Residue replacements in a nanobody designed against a WYL domain-containing protein

The target was a WYL domain-containing protein from Oscillospiraceae, or possibly one domain of it. Its site consisted of a helix bearing both charged and hydrophobic side chains, together with the neighbouring loops. All structures and binding outcomes described here were computational predictions, and none was measured experimentally.

Target sequence: MSIRAKGRRRIIVGEKTYLWYVALDADSPYRMLHILSEDKRLILSCPLRIQPAYAISKGRLFQGKATNGCWNRYVLPFAIPDEISPKFVEKLILWATLEHNASPVHSSDAPV

Starting nanobody sequence: EVQLVESGGGLVQAGGSLRLSCVASGITLSNAFMAWYRQPPGNERDWVATIFIGRTKYADSVKGRFTVSRDNAKNTLYLQMNSLEPEDTATYYCWDLDNDIWGQGTLVTVSS

Co-folded model of the target and the binder:
Amino acid sequence: MSIRAKGRRRIIVGEKTYLWYVALDADSPYRMLHILSEDKRLILSCPLRIQPAYAISKGRLFQGKATNGCWNRYVLPFAIPDEISPKFVEKLILWATLEHNASPVHSSDAPV
Amino acid sequence: EVQLVESGGGLVQAGGSLRLSCVASGITLSNAFMAWYRQPPGNERDWVATIFIGRTKYADSVKGRFTVSRDNAKNTLYLQMNSLEPEDTATYYCWDLDNDIWGQGTLVTVSS
């Protein structure tokens, strides 16, 4: 009996199209949620069924800021459900594309 | 029980302004992951803006004209809409992404 990971699915979030899928990870014992923007600037992977929940960003853009394309890990401010739905994927993408508001002139701007 | 109630819609001439309100109960908006969507007549629901804590993101079609804000004392989310165009005619909804709760919507009609 052969069980294959589901194929890549398309979703429109905000004004852009993304691909997403859940697959077994070759390098870990976890199933992974993967999300890619069409321009490949946003690339996210989330291991499932772990605590604390986090996302790995491998793209060149995250939360409105350019990144170096290196592997970066961000703790999620919400839980990942046992079953991944398009609504959860939409929420995760909206979170990953949020931008900082203008800061006061004399305050630290370090992202969190 | 989480409830969201939108208000402030109405008829306005092109170039005008409106401020929509989304009053929440059952949650504290200061930490809520919230969005504004709109549904033009005969069309699907379109994303307008997202807010989480001090971070926002706007659809390109409304950037510079619409502003999301909140009043934590009144537990109310606002959408300030300036320089309204006929294409902004829609029913506007607020969405609590954490609880997957929508308000009933408020109709905005922009006449030319």

Residues were numbered sequentially along each chain, not by an antibody scheme. In the starting model, the binder's CDR1 and CDR2 covered a largely hydrophobic patch around target Leu94, Trp95 and Leu98, while CDR3 formed salt bridges with target Lys87 and Lys91. This design was the first running best.

The replacement R55Y, in CDR2, gave a much lower predicted affinity. Binder Arg55 had rested against target Leu98, whereas the tyrosine variant could not be placed confidently on the target. A rigid ring may have fitted poorly where a flexible chain could adapt, and arginine was retained.

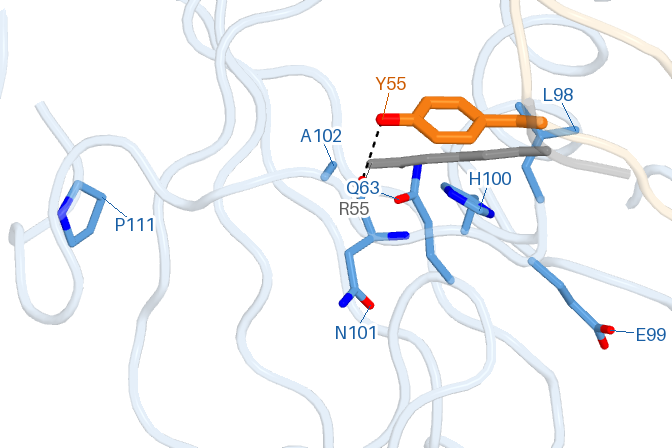
R55Y is shown near target Leu98, Glu99, His100 and Asn101, with the old side chain in gray, the new one in orange and target residues in blue. Only one of the repeated predictions is pictured each time, with dashes for its possible hydrogen bonds; the text follows the consensus of the predictions, so the two can differ.

G54I, one position earlier, was strongly disfavored by the calculation and was discarded. Binder Gly54 had formed a main-chain hydrogen bond with the backbone of target Asn101, and no reliable complex emerged with isoleucine. Glycine permits backbone angles that a β-branched residue resists, so the loop may have lost its shape.

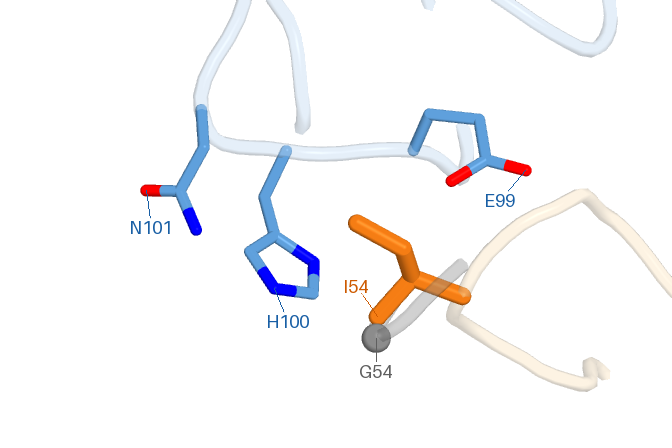
G54I is shown with target Glu99, His100 and Asn101.

With F33L, in CDR1, the modelled interface deteriorated sharply. Binder Phe33 had contacted target Phe78, Lys91, Leu94 and Trp95, but the leucine variant had no well-defined binding mode. Leucine is also hydrophobic, yet probably could not supply the broad, flat surface of the ring. Phenylalanine stayed.

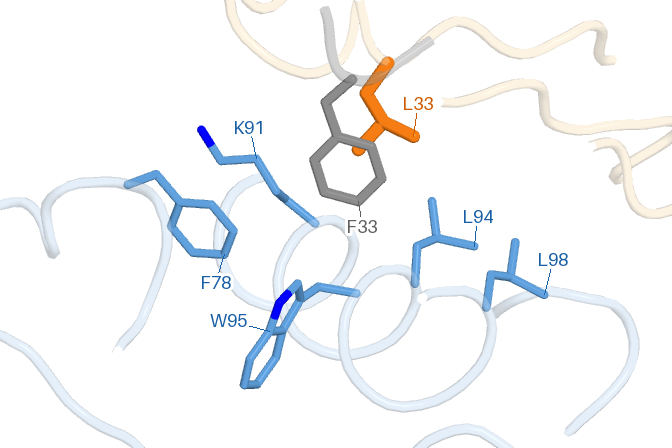
F33L is shown among target Phe78, Lys91, Leu94, Trp95 and Leu98.

T50V, in CDR2, was far inferior by the score and was set aside. Binder Thr50 had lain against target Leu98, and with valine the placement of the binder became uncertain. That contact did not explain so large a loss from exchanging a hydroxyl for a methyl group.

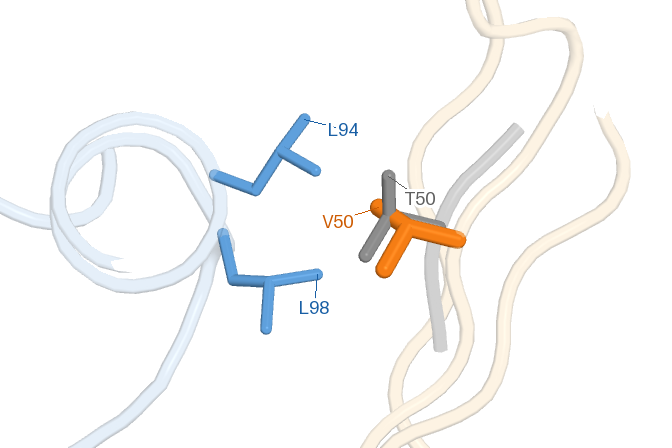
T50V is shown beside target Leu94 and Leu98.

R55S was predicted to boost binding and became the running best. Whereas arginine had simply leaned on target Leu98, binder Ser55 hydrogen-bonded to the backbone of target Glu99 and to target His100, against which it also packed. A short side chain ending in a hydroxyl appeared well suited to approaching the polar groups of this target loop.

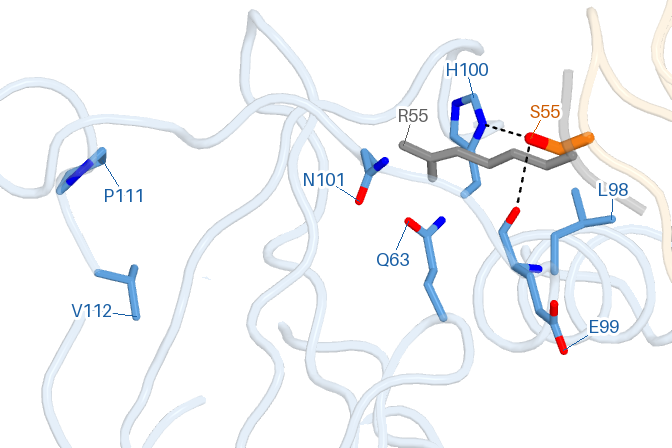
R55S is shown near target Leu98, Glu99, His100 and Asn101.

On the Ser55 background, T50Q greatly lowered predicted affinity and was not kept. The contact between binder Thr50 and target Leu98 gave way to a complex too uncertain to interpret. Since both a nonpolar residue of similar size and a longer polar one had fared badly, the position may have needed threonine's compact shape and hydroxyl together.

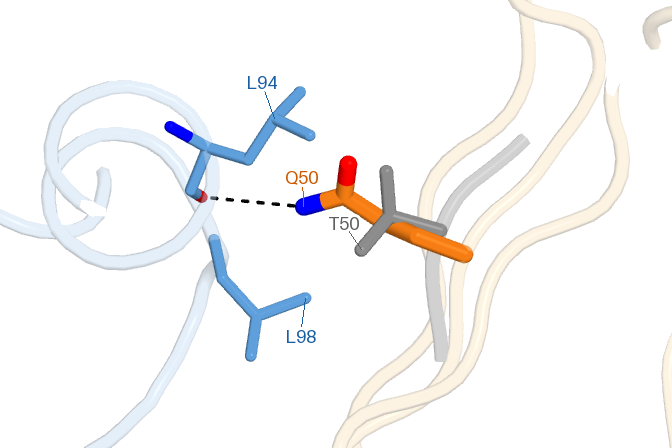
T50Q is shown beside target Leu94 and Leu98.

The calculation strongly disfavored S55H, so serine remained. Binder Ser55 had supplied hydrogen bonds to target Glu99 and His100, while histidine yielded no dependable arrangement of the two chains. Together with the tyrosine result, this suggested that rings were poorly accommodated here, even those capable of hydrogen bonding.

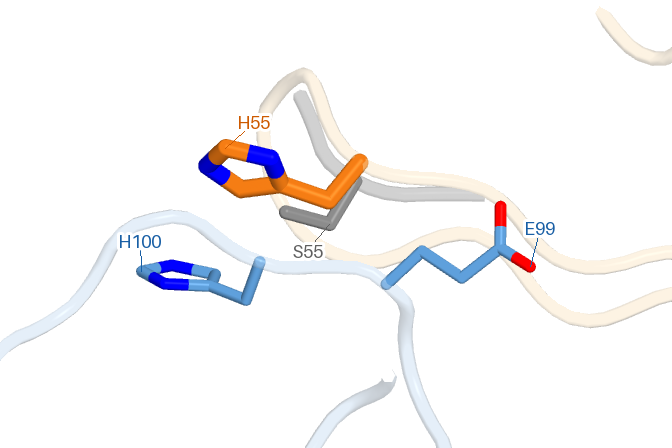
S55H is shown with target Glu99 and His100.

D98Y, in CDR3, was predicted to diminish binding severely and was dropped. Binder Asp98 had formed a salt bridge with target Lys91, and the variant could not be positioned reliably. Loss of the charge pair was a plausible cause, although the bulk of tyrosine could also have contributed.

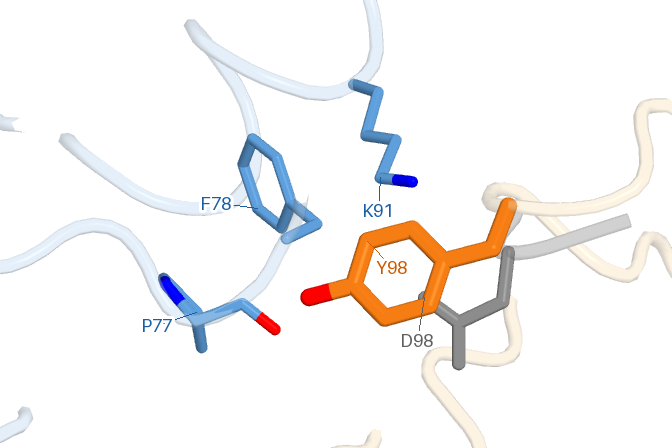
D98Y is shown laid onto the earlier design's pose, near target Pro77, Phe78 and Lys91.

I53Q, in CDR2, was superior by the score and joined R55S in the running best. Both the old isoleucine and the new glutamine only grazed target His100, so the contacts did not account for the gain. A polar amide may simply have suited a lightly buried position better than a hydrocarbon.

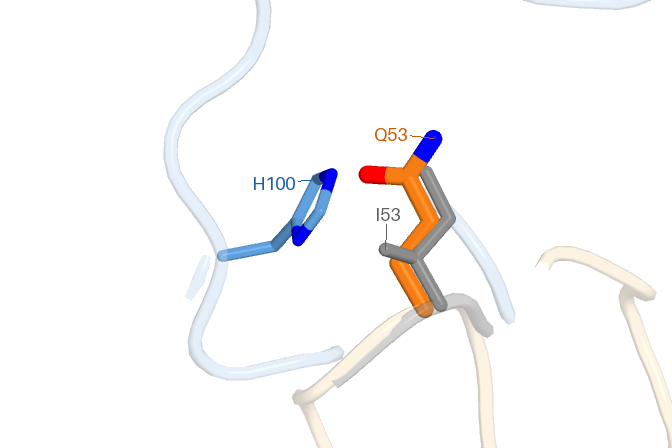
I53Q is shown next to target His100.

Predicted affinity was higher with A59R, at the end of CDR2, and this replacement was also carried forward. Binder Ala59 had scarcely reached target Glu15, whereas arginine lay against it and formed a salt bridge. Binder Trp47, in the framework, gained a contact with the same glutamate. Arginine's length and positive charge probably both helped it engage this acidic residue.

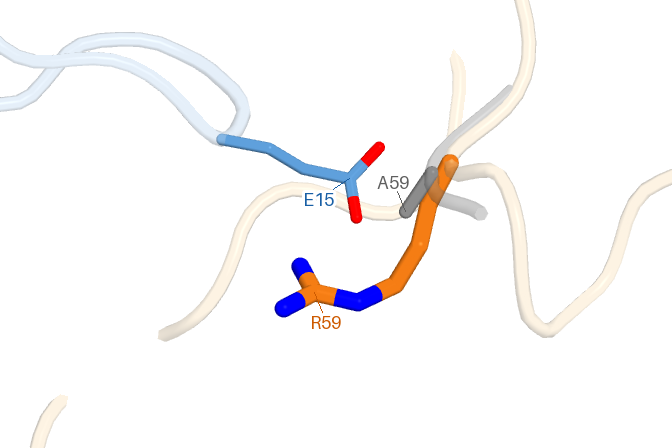
A59R is shown next to target Glu15.

The modelled interface deteriorated with W95A, in the binder's CDR3, and tryptophan was retained. Its indole ring had pressed against target Glu90, but alanine made no persistent contact with the target. Elsewhere, binder Trp47 and Asp60 lost packing against target Glu15, as did binder Phe52 against target His100. New packing of binder Tyr37, Trp47 and Lys57 with target Glu90, Val13 and Thr97, respectively, suggested that the binder had shifted without the ring's support.

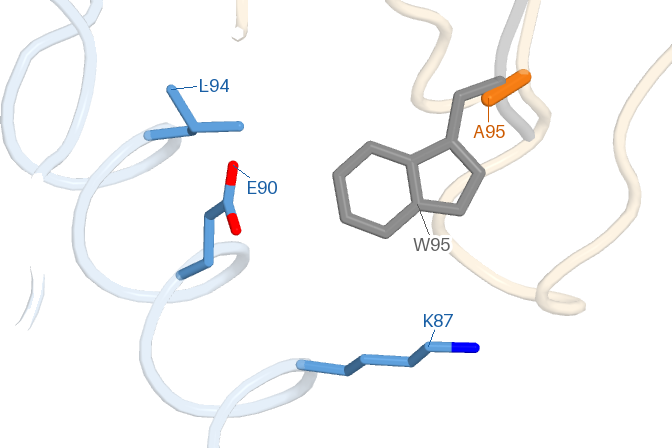
Binder W95A is shown with target Lys87, Glu90 and Leu94.

K57H, in CDR2, scored far below the running best and was rejected. Binder Lys57, paired with target Glu99 in the starting model, by this stage lay against target Leu98. Histidine gave no trustworthy complex, perhaps because its short ring lacked lysine's flexible reach and dependable positive charge.

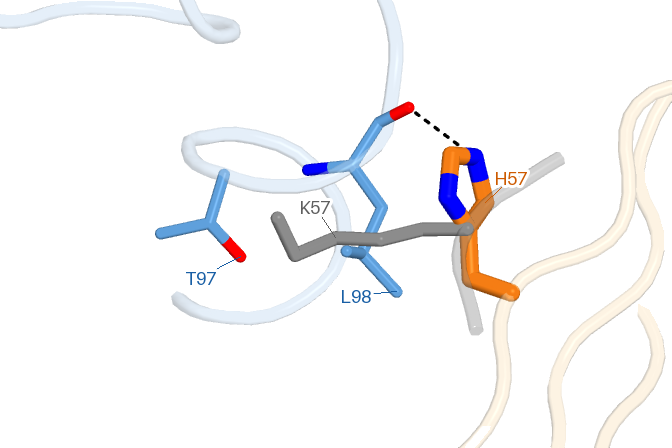
K57H is shown beside target Thr97 and Leu98.

F33D produced a steep fall in predicted affinity and was not adopted. It removed the ring that had met target Phe78, Lys91, Leu94 and Trp95, and the binding mode was left unresolved. Burying a carboxylate in this mostly nonpolar patch was probably costly, despite the nearby lysine.

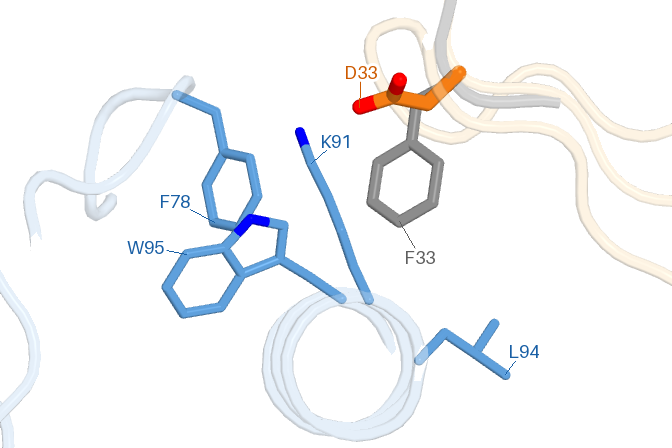
F33D is shown laid onto the earlier design's pose, among target Phe78, Lys91, Leu94 and Trp95.

F33V was heavily disfavored by the calculation, leaving the running best unchanged. Of phenylalanine's target partners, valine kept only Lys91. Binder Thr50 moved from target Leu98 to Leu94, and binder Phe52 gained contacts with target Lys91 and Leu94. Meanwhile, binder Tyr37 lost its hydrogen bond to target Glu90, and binder Trp47 left target Leu94. The ring at position 33 thus seemed to keep the surrounding interface in register.

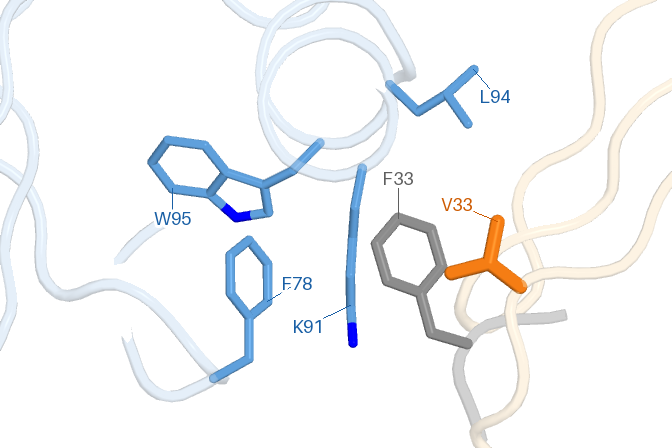
F33V is shown among target Phe78, Lys91, Leu94 and Trp95.

R59N was predicted to diminish binding, and arginine was kept. The shorter, neutral asparagine gave up the salt bridge to target Glu15 and merely brushed target Gly14. Binder Trp47 and the backbone of binder Asp60 also lost their hold on Glu15, and binder Phe52 parted from target Trp95. Gains elsewhere, including a salt bridge from binder Lys57 to target Glu99, apparently did not compensate.

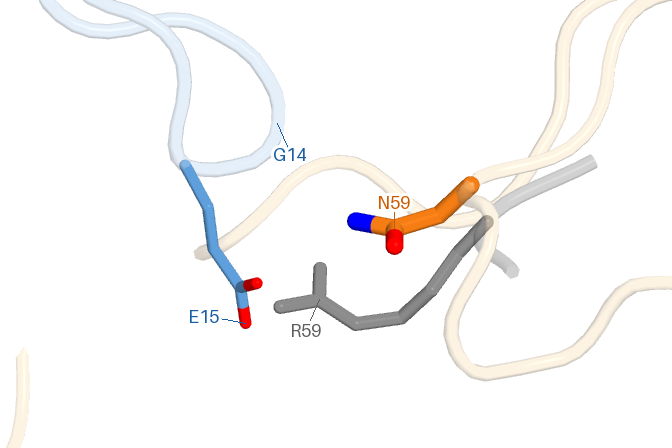
R59N is shown with target Gly14 and Glu15.

Q53A left predicted affinity essentially unchanged, so glutamine remained in the running best. Binder Gln53 had by then settled against target His100, which alanine touched only lightly, and binder Lys57 gained a contact with target Thr97. The earlier benefit of I53Q may therefore have come more from removing isoleucine than from adding an amide.

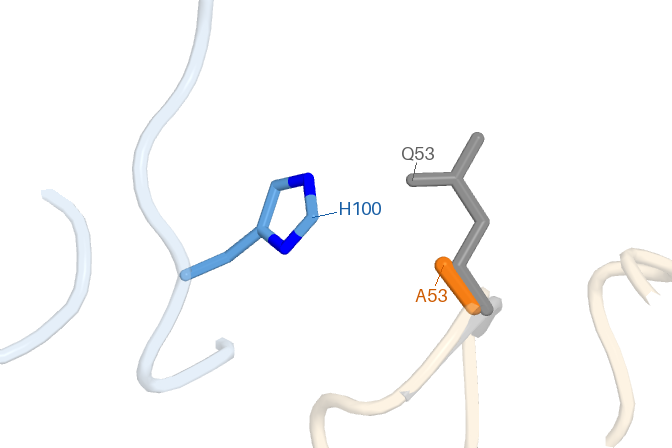
Q53A is shown next to target His100.

The best design overall was R55S+I53Q+A59R. It was far superior to the starting nanobody by the score, and its interface was predicted with confidence.

Final nanobody sequence: EVQLVESGGGLVQAGGSLRLSCVASGITLSNAFMAWYRQPPGNERDWVATIFQGSTKYRDSVKGRFTVSRDNAKNTLYLQMNSLEPEDTATYYCWDLDNDIWGQGTLVTVSS

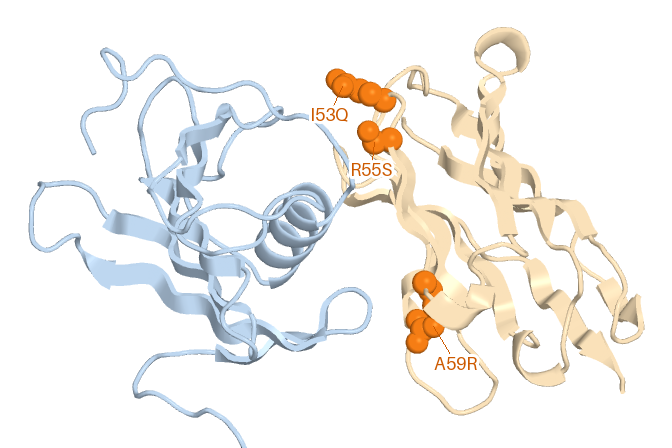
The whole final complex is shown with the target in pale blue, the binder in pale orange and the side chains that differ from the start as orange spheres.

Taken together, the predictions favored a binder with an aromatic centre and complementary polar edges. At the centre, binder Phe33 covered target Phe78, Lys91, Leu94 and Trp95, while the large ring of binder Trp95 met target Glu90. Binder Tyr37, Trp47 and Phe52 added contacts but were never varied. In CDR2, the calculation preferred Thr50 and Lys57 against target Leu98, and a small hydrogen-bonding serine at position 55 against target Glu99 and His100. Binder position 53 accepted either glutamine or alanine. The favored design also paired binder Arg59 with target Glu15, binder Asp98 with target Lys91, and the untested binder Asp100 with target Lys87.

The binder changes to avoid, according to the predictions, were smaller aliphatic or acidic residues at position 33, valine or glutamine at 50, isoleucine at 53 or in place of Gly54, rings at 55, histidine at 57, truncation of Trp95, and loss of the charge at 59 or 98.